The target is a co-chaperone DjlA N-terminal domain-containing protein from Colwelliaceae: MFDKISAFLTSIQQGDDSAIEETITIELACTVLLCEVIRADGLMNHQEQTQLSKLVKEKFSLDETSADSLINQAIELCEHANDFHRFTSIVNHHYQPEDKIKIIALLWQLANADDHIDAIEEHTIRRIADLLHLRHSEYISAKSTVISKP

The starting design was an 83-residue minibinder: PSERERRKMEMEDRLEELQEDVFEFIEYSDNDEQIEEVIRFLRRAVKYYPRSHFLRRILMMSEKRWRAKKRRQRARGGGHHHN

Predicted starting complex, target first:
Amino acid sequence: MFDKISAFLTSIQQGDDSAIEETITIELACTVLLCEVIRADGLMNHQEQTQLSKLVKEKFSLDETSADSLINQAIELCEHANDFHRFTSIVNHHYQPEDKIKIIALLWQLANADDHIDAIEEHTIRRIADLLHLRHSEYISAKSTVISKP
Amino acid sequence: PSERERRKMEMEDRLEELQEDVFEFIEYSDNDEQIEEVIRFLRRAVKYYPRSHFLRRILMMSEKRWRAKKRRQRARGGGHHHN
């Protein structure tokens, strides 16, 4: 095991392989999905940015500097994303359905940060849930944990 | 898929395998010097690829796992303690 690990790490330092820096982590993929919801109309206000930072730090157990770096990269990817299916594919590979339900609940928590969810945000969350292959009942379950208030 | 997209997918698989191998090695190896050397290799790789979130994540989680394992080893009475 040690020889396998050290050989791989040595081999990637013998060249300049941009694919290594282009590879998307699960944390970054999830954060892109969060950014896509609140950027649905092209704007991200301070209240949404604060809630995004809180949710990212809590979900991934990150310090403030790591969370800020992750969010800044996610915003950049959202602005240039032709590759949205790639992010949902990474989530599908990494997570089980119950974890995906929790991700959808996080999207709703973020969209509801100012107690107002517009139709574009709702359609974006629905599209993400479809790409994550959630059943309609699973989608409704996630939504109802956040939005079921009288 | 383009050749660039295929290359990214192959690298994702290789980095995921690296992560699994490193975490397993830290958990099950009895060779503390080799574990510390793996962490040093990871730090060098992160320095070489400073924009790789994947490598940074592997390093961060590896250091966390190693600290946790060292705490378990001390709790079993194998550690020495100086104030």

The site centred on the target's N-terminal helix and the loop after it. Binder helices 1 and 2 covered a hydrophobic strip formed by target Phe2, Ile5, Phe8 and Leu9. The binder loop following helix 2 lay against target Ile12, Ile20 and Glu21, while helix 3 reached target Thr23, Thr25, Glu27 and Gln73.

All structures and changes in binding here were computed, not measured. Each step made substitutions in the baseline, meaning the best binder up to that point, and was compared with it.

## Step 1: Position 45

Ala45→Ile left predicted binding about the same. In helix 2, alanine had only grazed target Leu9, Ile12 and Gln13, whereas isoleucine packed against all three. Nearby, binder Tyr48 lost its hydrogen bond to the backbone of target Gln13, which may have offset the fuller packing. The baseline kept alanine.

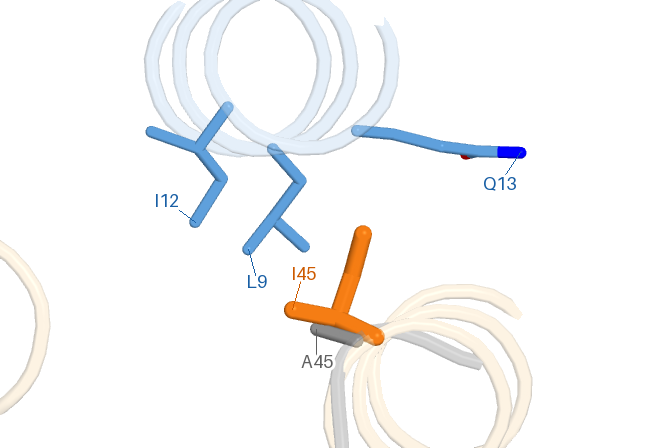
Ala45→Ile with the old binder laid onto the new pose, showing the old side chain in gray, the new in orange, and target Leu9, Ile12 and Gln13 in blue. Here and below, any dashes link polar atoms that lie close in one sampled model; the text follows the consensus of the predictions, so the two can differ.

## Step 2: Positions 21 and 38

Asp21→Val/Val38→Thr gave a poorer predicted binder and was dropped. Binder Asp21 had formed a salt bridge from helix 1 to target Lys4, and binder Val38, in helix 2, had rested on target Phe2 and Ile5. The variant could not be placed reliably, but removing a charge pair and putting a hydroxyl against hydrophobic residues were both plausible costs.

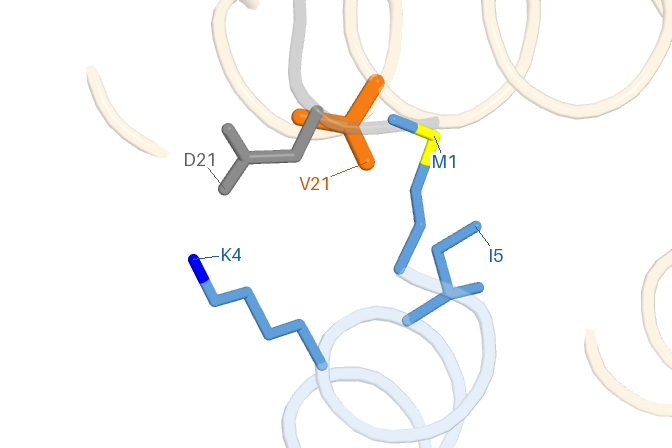
Asp21→Val beside target Met1, Lys4 and Ile5.

## Step 3: Position 54

Phe54→Tyr was predicted neither to stabilize nor to destabilize the complex appreciably, so the baseline stood. The phenylalanine, early in helix 3, had lain against target Thr23 and Thr25. The variant's pose was too uncertain to show what the added hydroxyl did.

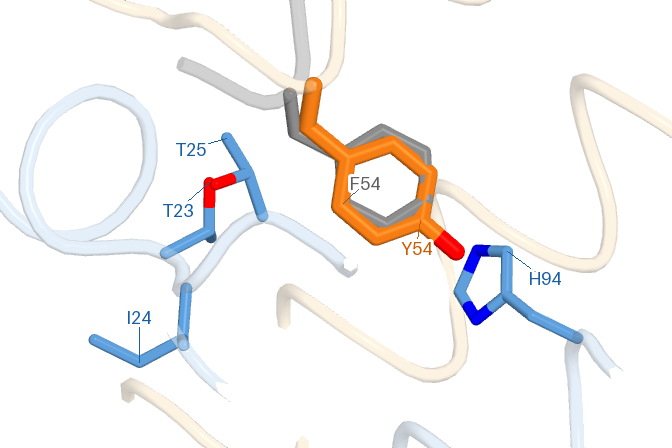
Phe54→Tyr with target Thr23, Ile24, Thr25 and His94.

## Step 4: Positions 8 and 54

Lys8→Val/Phe54→Met was predicted to destabilize the complex and was not kept. Binder Lys8, in helix 1, had touched target Glu22 while sitting near the like charge of target Arg86. Valine removed the lysine's charge, and methionine replaced the ring on target Thr23 and Thr25. Without a dependable pose or separate variants, the loss could not be assigned to either.

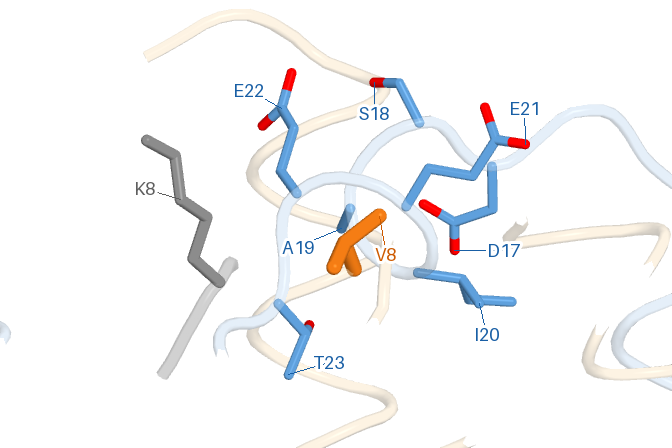
Lys8→Val, laid onto the earlier design's pose, beside target Asp17 through Thr23.

## Step 5: Position 57

Arg57→Phe made a far better predicted binder and became the baseline. In helix 3, arginine had contacted target Thr25 and formed a salt bridge with target Glu27. Phenylalanine gave up the bridge, still packed against both residues, and also reached target Leu70. Further along the helix, binder Met61 and Lys64 met target Leu62. Covering nonpolar surface with a ring was apparently worth more than the charge pair, which would have competed with water.

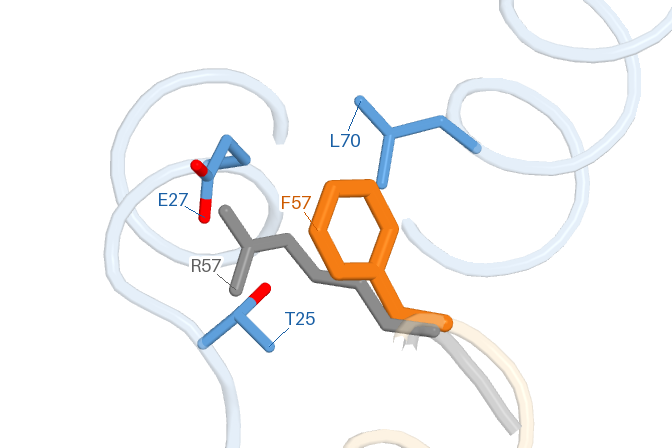
Arg57→Phe with target Thr25, Glu27 and Leu70, the old binder laid onto the new pose.

## Step 6: Positions 48 and 54

Tyr48→Lys/Phe54→Ala was predicted to stabilize the complex, and both substitutions were carried forward. At the end of helix 2, lysine preserved tyrosine's hydrogen bonds to the backbone of target Gln13 and Gly15. Alanine lost contact with target Thr25 but stayed against Thr23 and Ile24, gaining a backbone-to-backbone hydrogen bond with Thr23. Binder Glu12 also bonded to the backbone of target Ile24. The smaller residue may have let the main chains approach, although neither substitution was tested alone.

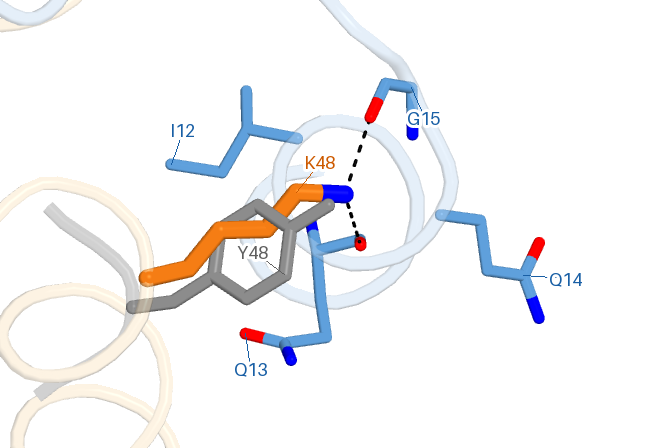
Tyr48→Lys beside target Ile12, Gln13, Gln14 and Gly15.

## Step 7: Positions 41 and 48

With Phe41→Leu/Lys48→Leu, the design was a poorer predicted binder, and the baseline stayed. In helix 2, binder Leu41 retained the contacts with target Ser6 and Leu9 and added a backbone hydrogen bond to target Gln13. Binder Leu48 still touched that glutamine, but the bonds to the backbone of target Gln13 and Gly15 disappeared. That seemed the likelier cost, since a leucine side chain has no hydrogen-bond donor.

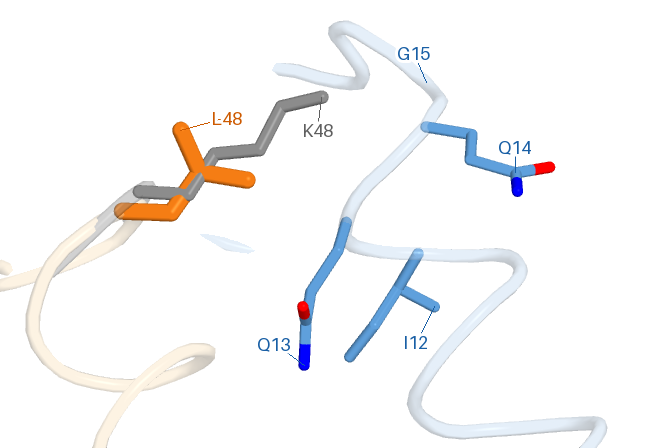
Lys48→Leu beside target Ile12, Gln13, Gln14 and Gly15.

## Step 8: Positions 16 and 57

Glu16→Asp/Phe57→Ser was predicted to destabilize the complex severely and was discarded. Serine only brushed target Thr25 and lost Glu27 and Leu70 altogether. In helix 1, the shorter aspartate touched target His94 but no longer hydrogen-bonded to it. Binder Ser52 and His53 also lost hydrogen bonds to the target loop. Given step 5, removing the ring probably contributed heavily.

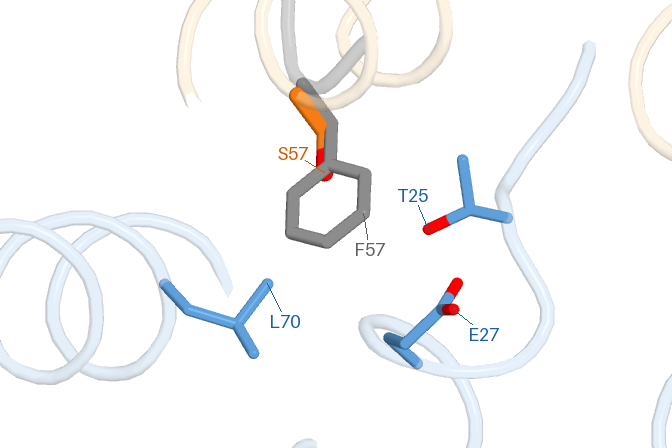
Phe57→Ser with target Thr25, Glu27 and Leu70.

## Step 9: Positions 22 and 37

Val22→Leu/Glu37→Trp produced a much poorer predicted binder, leaving the baseline unchanged. Binder Val22, in helix 1, had sat on target Ile5, and binder Glu37, in helix 2, on target Phe2. Both replacements were larger and might have crowded the target's N-terminal helix, but there was no trustworthy pose to confirm it.

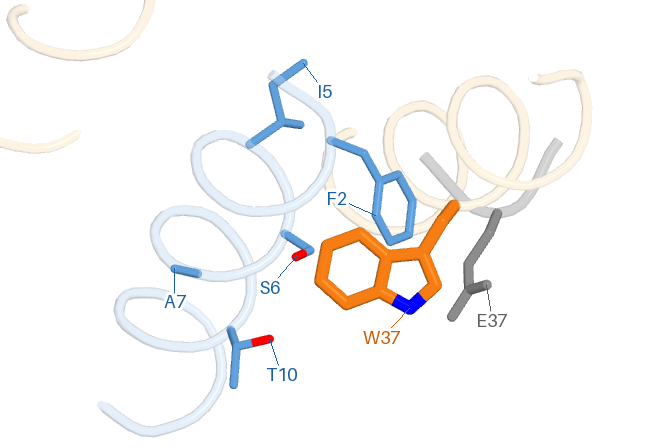
Glu37→Trp, laid onto the earlier design's pose, near target Phe2, Ile5 and Ser6.

## Step 10: Positions 13 and 57

Asp13→Glu/Phe57→Tyr was a far poorer predicted binder and was set aside. In helix 1, aspartate had hydrogen-bonded to target His93, which glutamate scarcely contacted. Tyrosine retained the ring's contacts with target Thr25, Glu27 and Leu70, while binder Lys8, Glu12 and Ser52 lost polar interactions elsewhere. A poorly accommodated hydroxyl was one possibility, but the contacts did not clearly explain so large a drop.

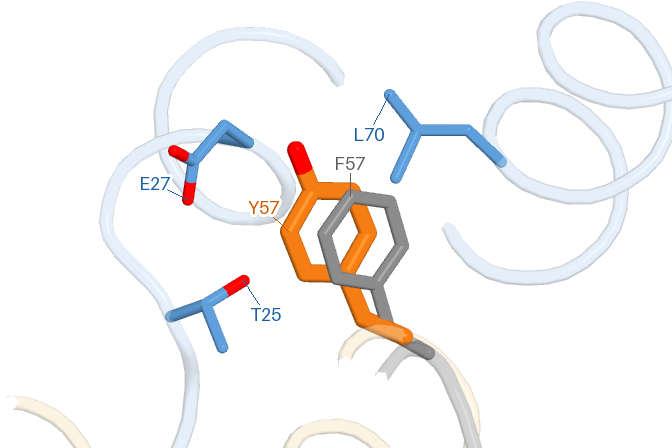
Phe57→Tyr with target Thr25, Glu27 and Leu70.

## Step 11: Positions 11 and 51

Met11→Arg/Arg51→Val was predicted to destabilize the complex greatly and was not adopted. Binder Met11, in helix 1, had nestled against target Ile20 and Thr23, and Arg51, in the binder loop, had lain along target Glu21 and bonded to it through its own backbone. The variant's placement was unresolved. Putting a charge against the isoleucine could have been costly, as could a β-branched residue in the loop.

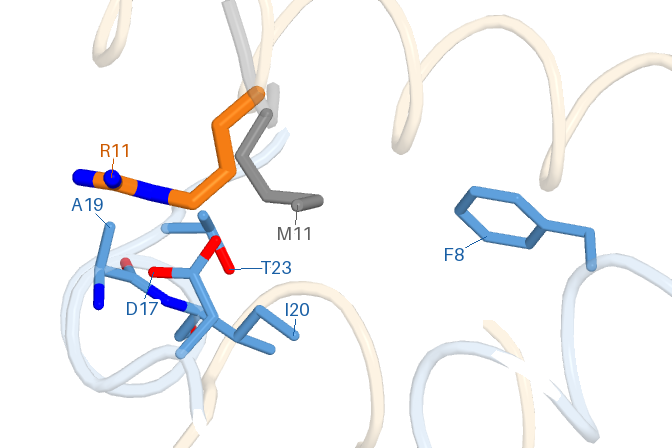
Met11→Arg, laid onto the earlier design's pose, near target Ala19, Ile20 and Thr23.

## Step 12: Positions 19 and 41

Gln19→Lys/Phe41→Met yielded a better predicted binder, which became the baseline. In helix 1, lysine turned a hydrogen bond with target Glu27 into a salt bridge, pairing the acid that binder Arg57 had once engaged. Flexible methionine kept the contacts with target Ser6 and Leu9 and extended to Thr10. Binder Glu16 also traded its hydrogen bond to target His94 for one to the backbone of target Ile26. Either substitution, or both, could have supplied the gain.

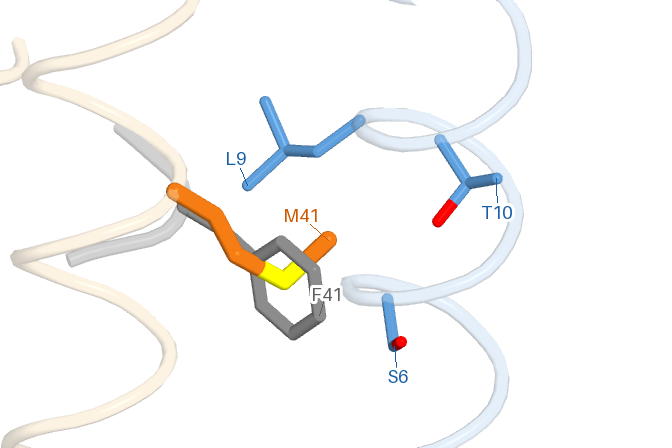
Phe41→Met with target Ser6, Leu9 and Thr10.

## Step 13: Position 16

Glu16→Tyr was predicted to destabilize the complex, so glutamate stayed. Tyrosine still packed against target Ile26 and His94 and removed a like charge near target Glu27, but it lost the hydrogen bond to the Ile26 backbone. Binder Asp13 also lost its bond to target His94. These polar contacts apparently mattered more than relieving the repulsion.

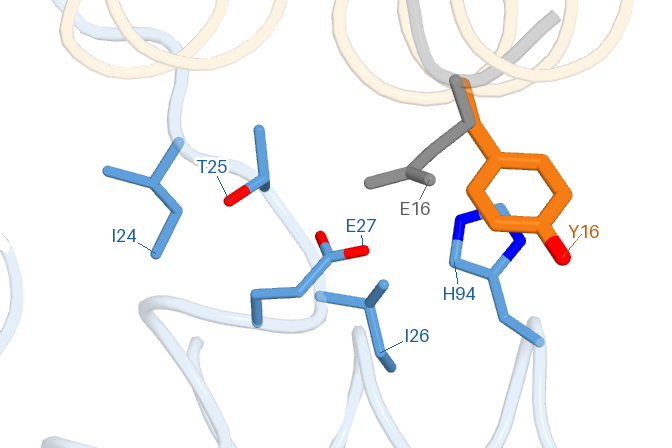
Glu16→Tyr near target Ile26, Glu27 and His94.

## Step 14: Positions 53 and 54

His53→Val/Ala54→Trp made a much poorer predicted binder and was rejected. At the start of helix 3, valine kept histidine's contact with target Leu28 but lost Ile24 and the hydrogen bond to Gln73. Tryptophan added contact with target Thr25, yet both positions lost their main-chain bonds to target Thr23. Disrupted backbone pairing was a plausible cause. Bulk alone was a less certain one, since phenylalanine and tyrosine had fared alike at binder position 54.

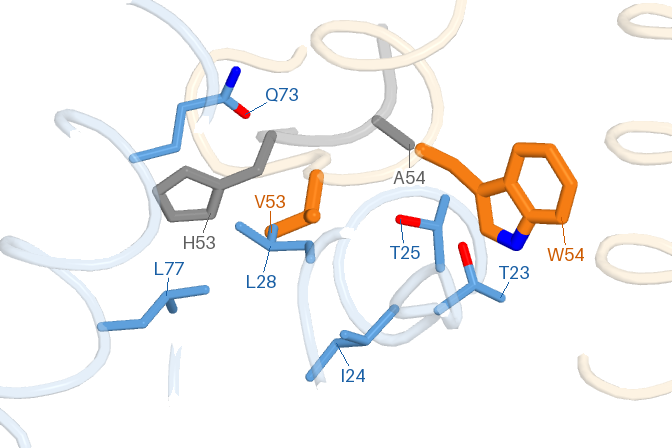
His53→Val/Ala54→Trp with target Thr23, Ile24, Thr25, Leu28 and Gln73.

## Step 15: Position 14

Arg14→Lys made little difference to predicted binding and was not carried forward. Both side chains leaned from helix 1 onto target Phe8, suggesting that either long aliphatic stem could serve. Binder Lys8 lost its salt bridge to target Glu22 without an evident penalty.

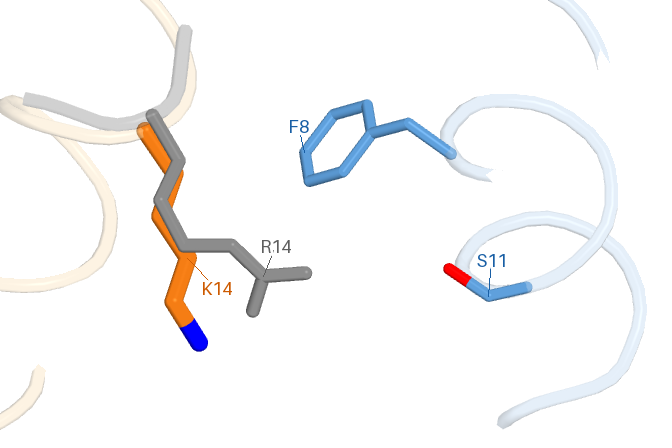
Arg14→Lys with target Phe8 and Ser11.

## Step 16: Positions 13 and 68

After Asp13→Leu/Ala68→Glu, predicted binding was essentially unchanged, and the baseline remained. Leucine gave up aspartate's hydrogen bonds to target His93 and His94 and only skimmed the latter. Binder position 68, in helix 3, had no consistent target contact either way. The histidine bonds therefore looked dispensable, which indirectly pointed to the tyrosine as the problem in step 10.

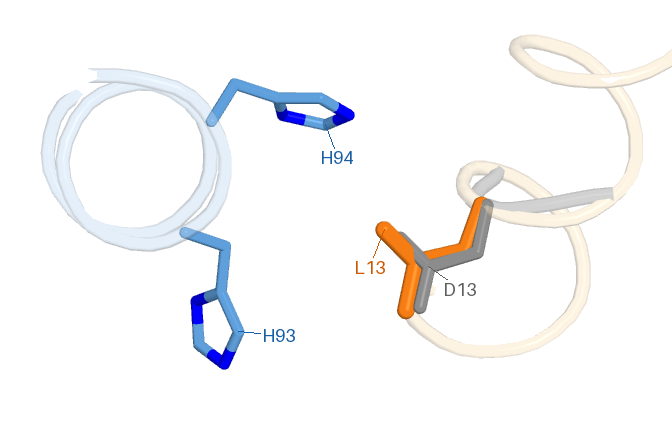
Asp13→Leu with target His93 and His94.

## Step 17: Positions 7 and 8

Arg7→His/Lys8→Phe was a poorer predicted binder and was not retained. In helix 1, histidine hydrogen-bonded to target Asp17, which arginine had hardly reached. Phenylalanine packed against target Glu22 and Thr23, but that glutamate lost its salt bridges to both binder Lys8 and Arg51. Covering an acid while removing its partners may have outweighed the new contacts.

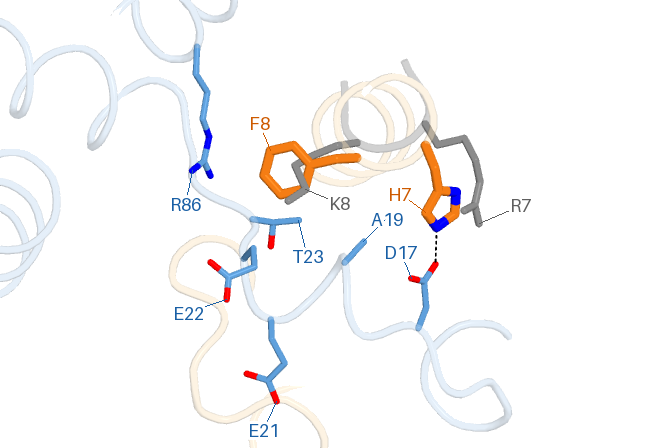
Arg7→His/Lys8→Phe near target Asp17, Glu22, Thr23 and Arg86.

## The resulting design

The best design came from step 12 and carried Gln19→Lys/Phe41→Met/Tyr48→Lys/Phe54→Ala/Arg57→Phe. It was a far better predicted binder than the start: PSERERRKMEMEDRLEELKEDVFEFIEYSDNDEQIEEVIRMLRRAVKKYPRSHALRFILMMSEKRWRAKKRRQRARGGGHHHN

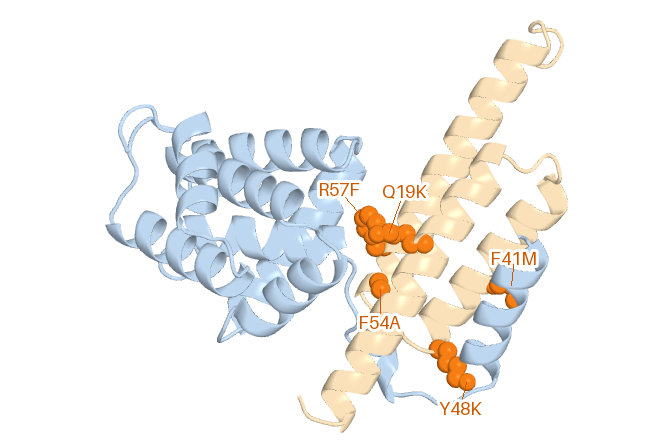
The whole final complex, with the target pale blue, the binder pale orange, and side chains that differ from the start as orange spheres.

The predictions most clearly favored phenylalanine at binder position 57, against target Thr25, Glu27 and Leu70. They also favored two pairs whose members were never tested separately. One combined a hydrogen-bond donor, Lys48, with a small Ala54 whose backbone paired with target Thr23. The other combined a positive Lys19, facing target Glu27, with a flexible, nonpolar Met41. These sat on a largely hydrophobic base: binder Leu15, Leu18, Val22, Phe25, Val38 and Leu42 along the target's N-terminal helix, and binder Met11, Tyr49 and Leu55 around target Ile20.

The predictions also favored keeping the binder's polar anchors: Glu16 most directly, and, on evidence from paired substitutions, Lys8, Asp21, Arg51 and His53. Binder positions 13, 14, 45 and 68 tolerated the replacements tried. The disfavored variants carried serine or tyrosine at 57, extra bulk at 22 and 37, a charge at 11, or tryptophan at 54, or they traded those polar anchors or the donor at 48 for hydrophobic side chains.